Fitting a helix to the sheet of a DUF3168 protein

How can one helix satisfy a surface on which greasy side chains, hydroxyl groups and charges of both signs lie side by side? That was the problem posed by a patch of strands and loops on a DUF3168 domain-containing protein from Cupriavidus. Covering the greasy parts pays, but polar groups buried along the way need partners to replace the water they lose.

The target sequence was: MSKALEILQAIKERLATIRVAGGYQTDIGVRVYLGREFGNDEQDPVPLASLHDGSGENKSDMRPHAGTNTWARSFVIEAFDVCDPDNPLVKAHALIADIKRAVFKDGGLDGLVMNLRIVGDRAMPRAAGSKTVCAQVLGAVEYLEKPTAP

The starting binder, a 69-residue miniprotein, was: KISTDLFIRLDGYAFVLKREIKWRNKNKEEAKKKIDSLDKKYQYLKDNPDEFESDDEVIQALIDFFEKL

Every structure and every change in binding described here came from computation, and none was measured.

The binder laid its first helix across the strands. At one end, its I8 rested on target A72, R73 and S74, and its D11 hydrogen-bonded to target S55 and S74. In the middle, its F15 and V16 covered target V76. Farther along, its R19 and E20 paired with target E78 and R122, and its W23 settled among target F80, M124, R126 and C134. Each trial mutated the best design so far, which I call the template, and was compared with it.

The first trial installed I8Y, D11Y and R19N, and the result was predicted to be a far inferior binder. The model could not place it with confidence. Two bulky rings had replaced smaller side chains, and asparagine lacked the charge to pair with target E78, so there were several suspects.

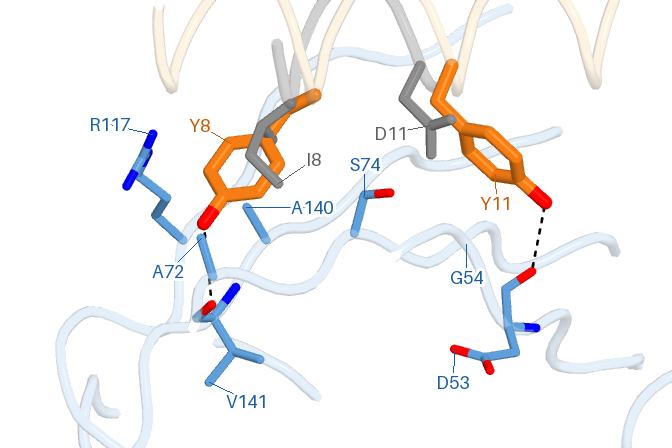
I8Y and D11Y near target S55's neighbor G54, A72 and S74, with old side chains gray, new ones orange and target residues blue. Only one of the repeated predictions is pictured each time, with dashes for its possible hydrogen bonds; the discussion ignores those that don't recur across predictions.

Next, R9E and D11N sharply lowered predicted binding. The new glutamate still lay against target V119. The asparagine kept its hydrogen bonds to target S55 but lost the one to S74. A carboxylate may suit that pair of serines better than an amide, although the charge reversal at binder position 9 could also have hurt.

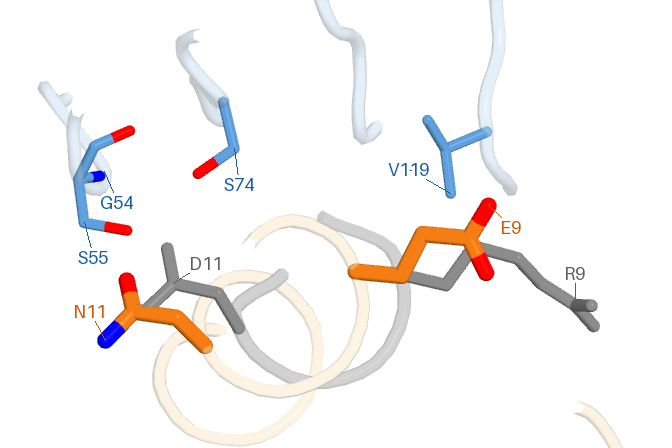
D11N and R9E with target S55, S74 and V119.

Incorporating D11E, F15M, V16A and R24Q boosted predicted affinity. The longer glutamate held both target serines and also reached G54. Methionine traded target H52 for D53, G54 and F75 while staying on V76. Alanine kept target V76 and L138, and its backbone hydrogen-bonded to Q136, while the glutamine just grazed the loop around P125. Less bulk in the middle may have let the helix sit more comfortably. All four mutations entered the template, with the credit undivided.

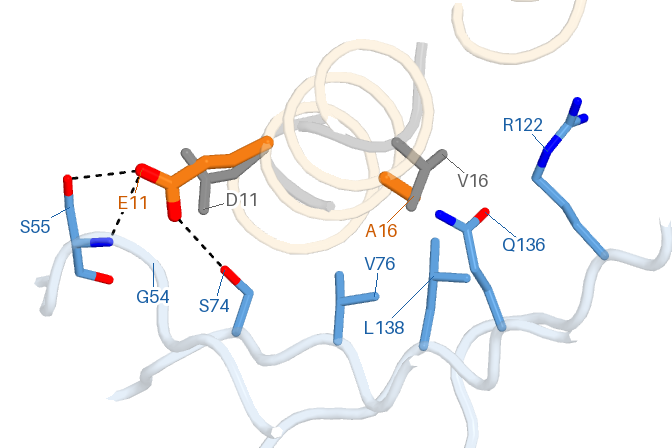
D11E and V16A with target S55, S74, V76, Q136 and L138.

The E11Y and K22Y variant showed greatly reduced binding in the model. It docked differently, with the first tyrosine on target V76 and the second on N40. Gone were the glutamate's bonds to the serines and the lysine's salt bridge to target E37, links that had probably helped to position the helix.

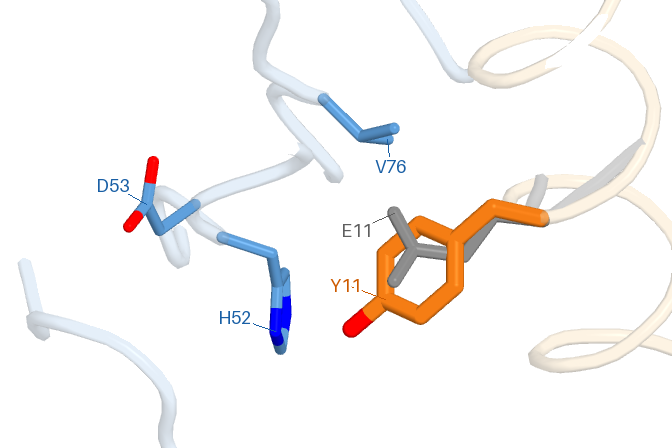
E11Y near target H52, D53 and V76, with the old binder laid onto the new pose.

With Y13F, R19E, N25G and I63Q installed, the binder was expected to prove far weaker. No reliable pose emerged. In the template, binder R19 bridged target E37 and E78 and hydrogen-bonded to H52. An acid between two acids seemed the likeliest trouble, though it was not tested alone.

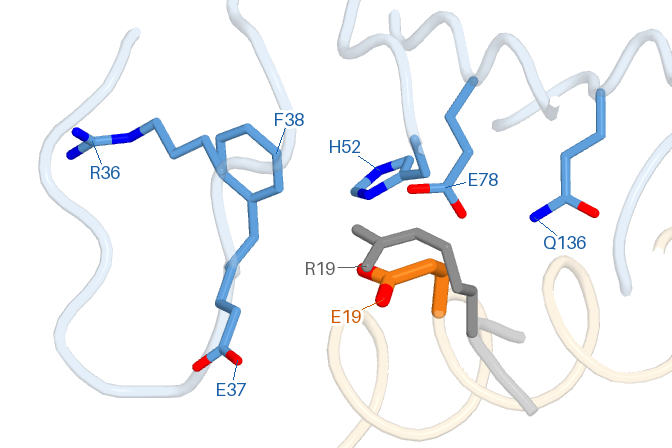
R19E with target E37, H52 and E78.

In the sixth trial, M15Q, E20F and W23N cut predicted binding heavily. The placement was again uncertain. Two largely nonpolar side chains had become amides, including the tryptophan that covered target F80 and C134, and phenylalanine could not supply the salt bridge to target R122.

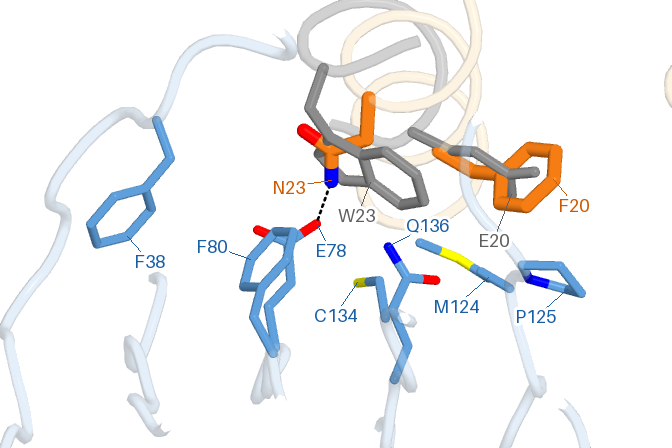
W23N and E20F with target E78, F80, M124 and C134.

Incorporating E11D, M15F, A16I and W23F was predicted to reduce affinity greatly. The aspartate still bonded to both target serines, F15 returned to target H52 and V76, and isoleucine touched V76, R122 and Q136. Binder F23, however, reached only target M124, whereas tryptophan had also covered F80, R126 and C134 and bonded to E78. Renewed bulk in the middle may have kept this end from seating.

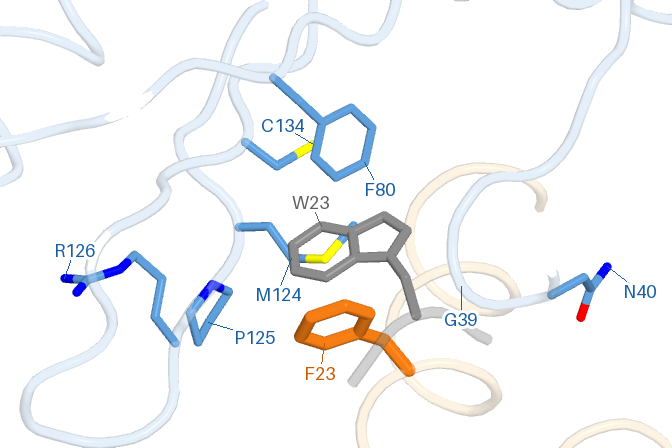
W23F with target F80, M124, R126 and C134.

The E20Y and W23F variant showed reduced binding in the prediction, though by a smaller margin. This time the phenylalanine kept all four of tryptophan's packing partners, so its poor seating in the previous trial probably depended on the accompanying mutations. It could not hydrogen-bond to target E78, however, and the tyrosine leaned on target R122 without forming a salt bridge. Either loss could have mattered.

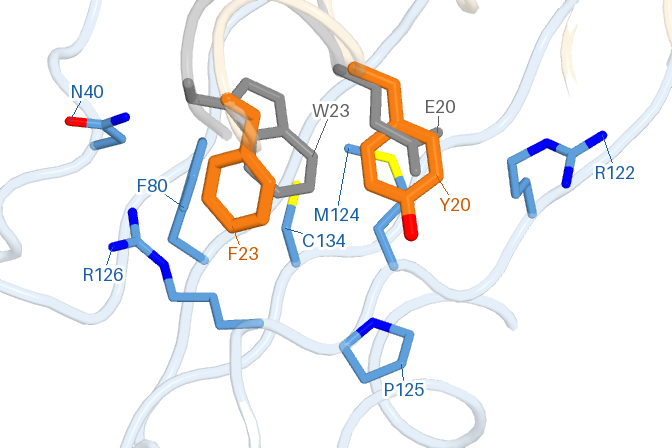
W23F and E20Y with target F80, R122, M124 and C134.

With E11M, Q24M and I63R in place, the model anticipated a much poorer binder. It offered no trustworthy pose. Methionine could not reproduce glutamate's hydrogen bonds to the target serines, and the new arginine brought positive charge to a third-helix position that had brushed target R122.

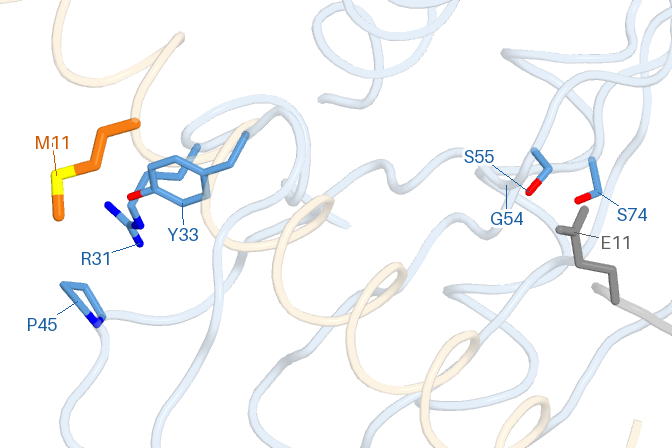
E11M near target G54, S55 and S74, with the variant laid onto the earlier pose.

Then M15Y, R19E, E20G and W23Y lowered computed binding steeply. With the docking unresolved, I could only reason from the template. The variant gave up the salt bridges of both binder R19 and E20, changed two packing residues, and put a helix-weakening glycine into the binding helix.

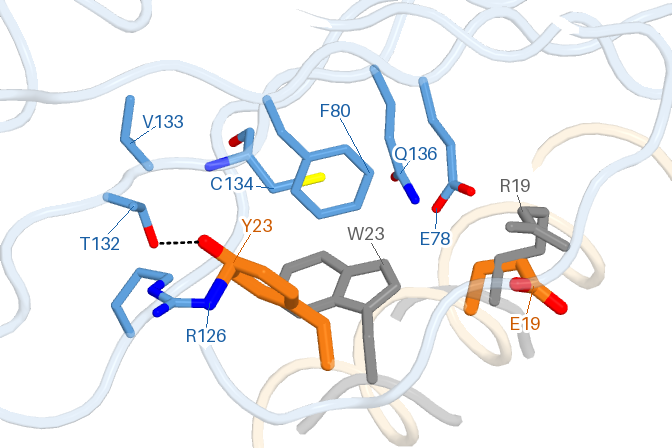
W23Y and R19E with target E78, F80, R126 and C134.

Incorporating E11M and L17M brought a large drop in predicted affinity. Again there was no dependable pose. Binder L17 had rested against target R122, and methionine was a fairly conservative replacement. Suspicion therefore fell on the loss of E11, which this trial shared with the ninth.

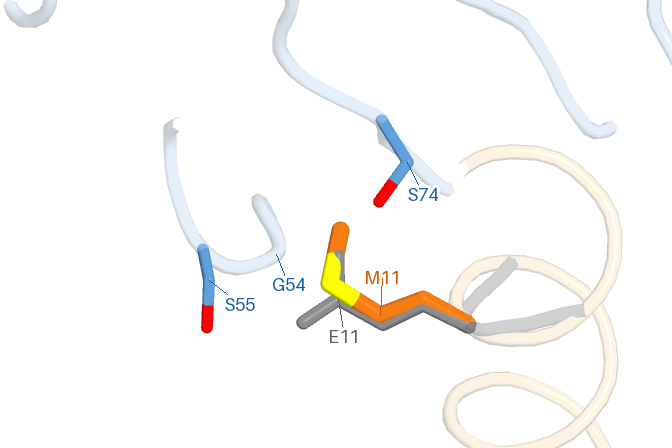
E11M beside target G54, S55 and S74, with the variant overlaid on the earlier pose.

The E20K and K26R variant showed much weaker modelled binding. The lysine still touched target M124, but it put a positive charge beside R122, where there had been a salt bridge. The arginine in the binder's loop only skimmed target N40, and binder A16 and L17 lost contact with target V76 and R122 respectively. Repulsion nudging the helix away would fit these changes.

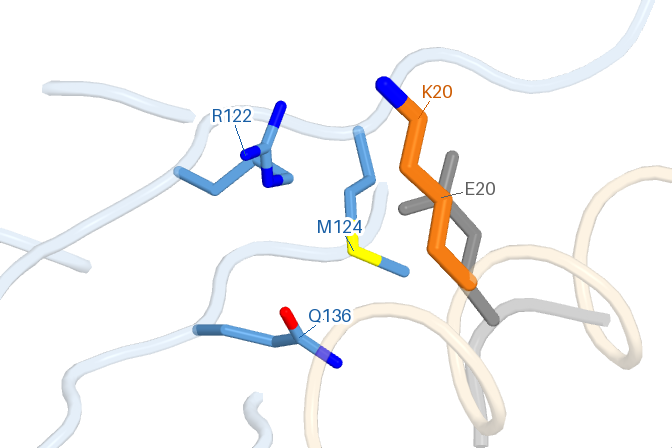
E20K with target R122, M124 and Q136.

With D5E, Y13E, R19Q and W23Y installed, the binder was predicted to be far inferior. Binder E5 preserved the salt bridge to target R117, and E13 left L138 to make a new one with R122. But glutamine merely touched target E78, without arginine's charge pairing, and tyrosine lay on N40 and R126, away from F80, M124 and C134. The extra salt bridge apparently could not pay for those losses.

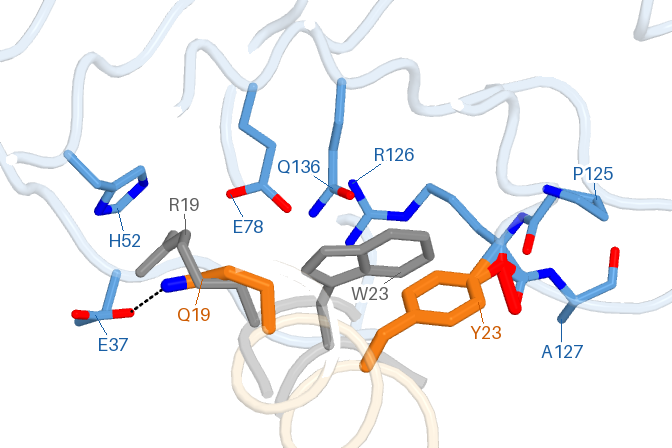
W23Y and R19Q with target E37, H52, E78 and R126.

In the fourteenth trial, A16D, R19K, E20Q and N25F strongly lowered predicted binding. The model settled on no convincing arrangement. Aspartate put a charge where alanine had faced hydrophobic target V76 and L138, and glutamine removed the charge opposite R122. Lysine stayed positive but offered fewer hydrogen-bonding groups than arginine. Its own effect could not be separated from the rest.

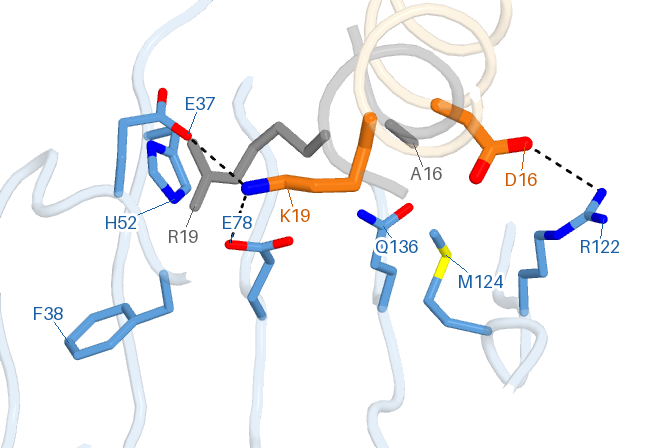
R19K and A16D with target E37, E78, R122 and Q136.

Incorporating M15I and K33E raised the expected affinity. Isoleucine touched only target V76, fewer partners than methionine had, and position 33, in the binder's second helix, made no steady contact before or after. Nearby, binder R19 exchanged its hydrogen bonds to target R36 and H52 for one to the F38 backbone, and binder Q24 gained one to the backbone of target P125. A compact, branched side chain may have seated the helix better, but the contacts did not clearly explain the gain. Both mutations joined the template.

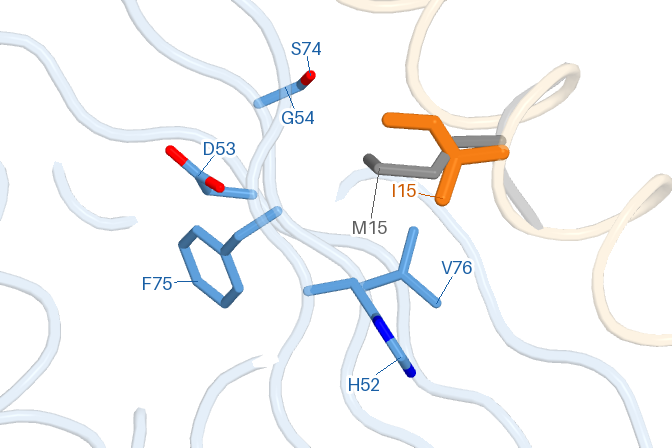
M15I with target D53, G54, F75 and V76.

The I8V, G12A and E67K variant showed improved binding in the model. Valine stayed on target A72 and exchanged R73 and S74 for A140. Alanine pressed a methyl group against target L138, which glycine had hardly reached, and alanine also generally stabilizes helices. Position 67, in the binder's third helix, had no lasting contact either way. A closer fit of small nonpolar groups was a plausible reason, and all three mutations were carried forward.

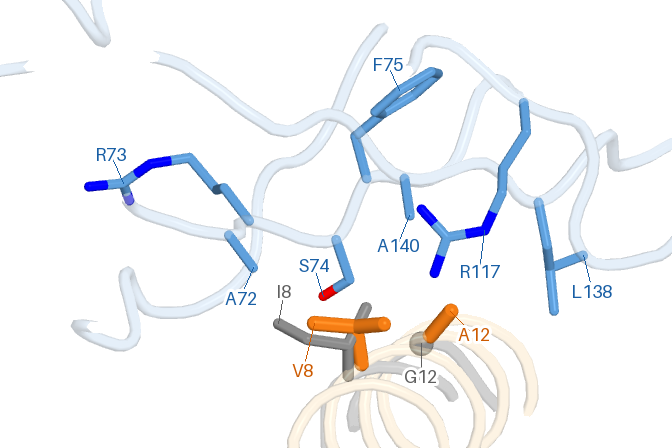
I8V and G12A with target A72, S74, L138 and A140.

With R9F and A12T installed, the binder was expected to prove much worse. Phenylalanine sat on target V119 as arginine had, and threonine touched S74 and V119 as well as L138, while binder V8 lost target A72. The branched threonine may have been too large for the space, so that its added contacts reflected crowding, but the loss of arginine could also have contributed.

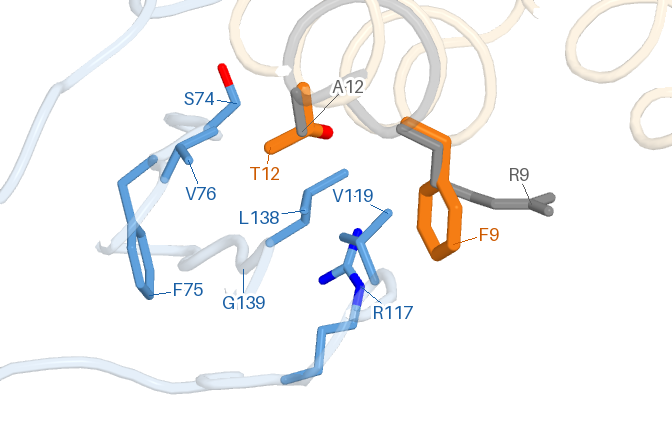
A12T and R9F with target S74, V119 and L138.

The best design overall was therefore the template from the sixteenth trial, predicted to bind far better than the start, with a confidently modelled interface. It carried I8V, D11E, G12A, F15I, V16A, R24Q, K33E and E67K.

Its sequence was: KISTDLFVRLEAYAIALKREIKWQNKNKEEAKEKIDSLDKKYQYLKDNPDEFESDDEVIQALIDFFKKL

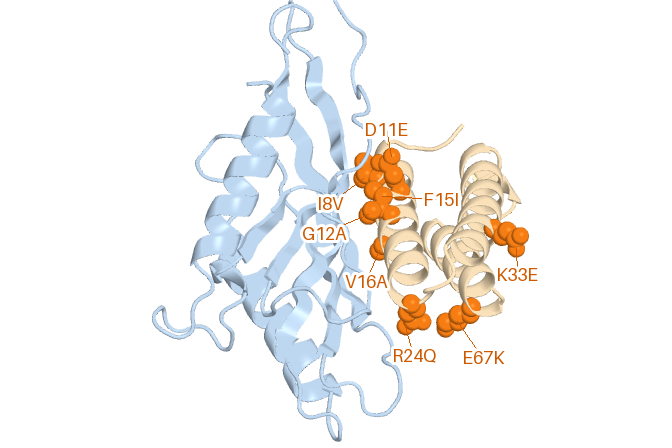
The final complex, with the target pale blue, the binder pale orange and side chains that differ from the start as orange spheres.

So what did this target want? Remembering that mutations always came in groups, the predictions favored a helix with compact nonpolar residues along the sheet: binder V8 on target A72 and A140, A12 on L138, I15 on V76, and A16 on V76 and L138. Around that strip they favored matched polar groups: a carboxylate at binder position 11 for target S55 and S74, arginine at 19 for E37 and E78, and glutamate at 20 for R122. Tryptophan at binder position 23 covered target F80, R126 and C134, while binder D5 and K22 added salt bridges to target R117 and E37.

The predictions disfavored variants that enlarged the small residues of the strip, removed the acid at binder position 11 or 20, or replaced binder R19 or W23. Above all, they suggested avoiding like charges opposite target E78 and R122, and valuing a comfortable fit over a longer list of contacts.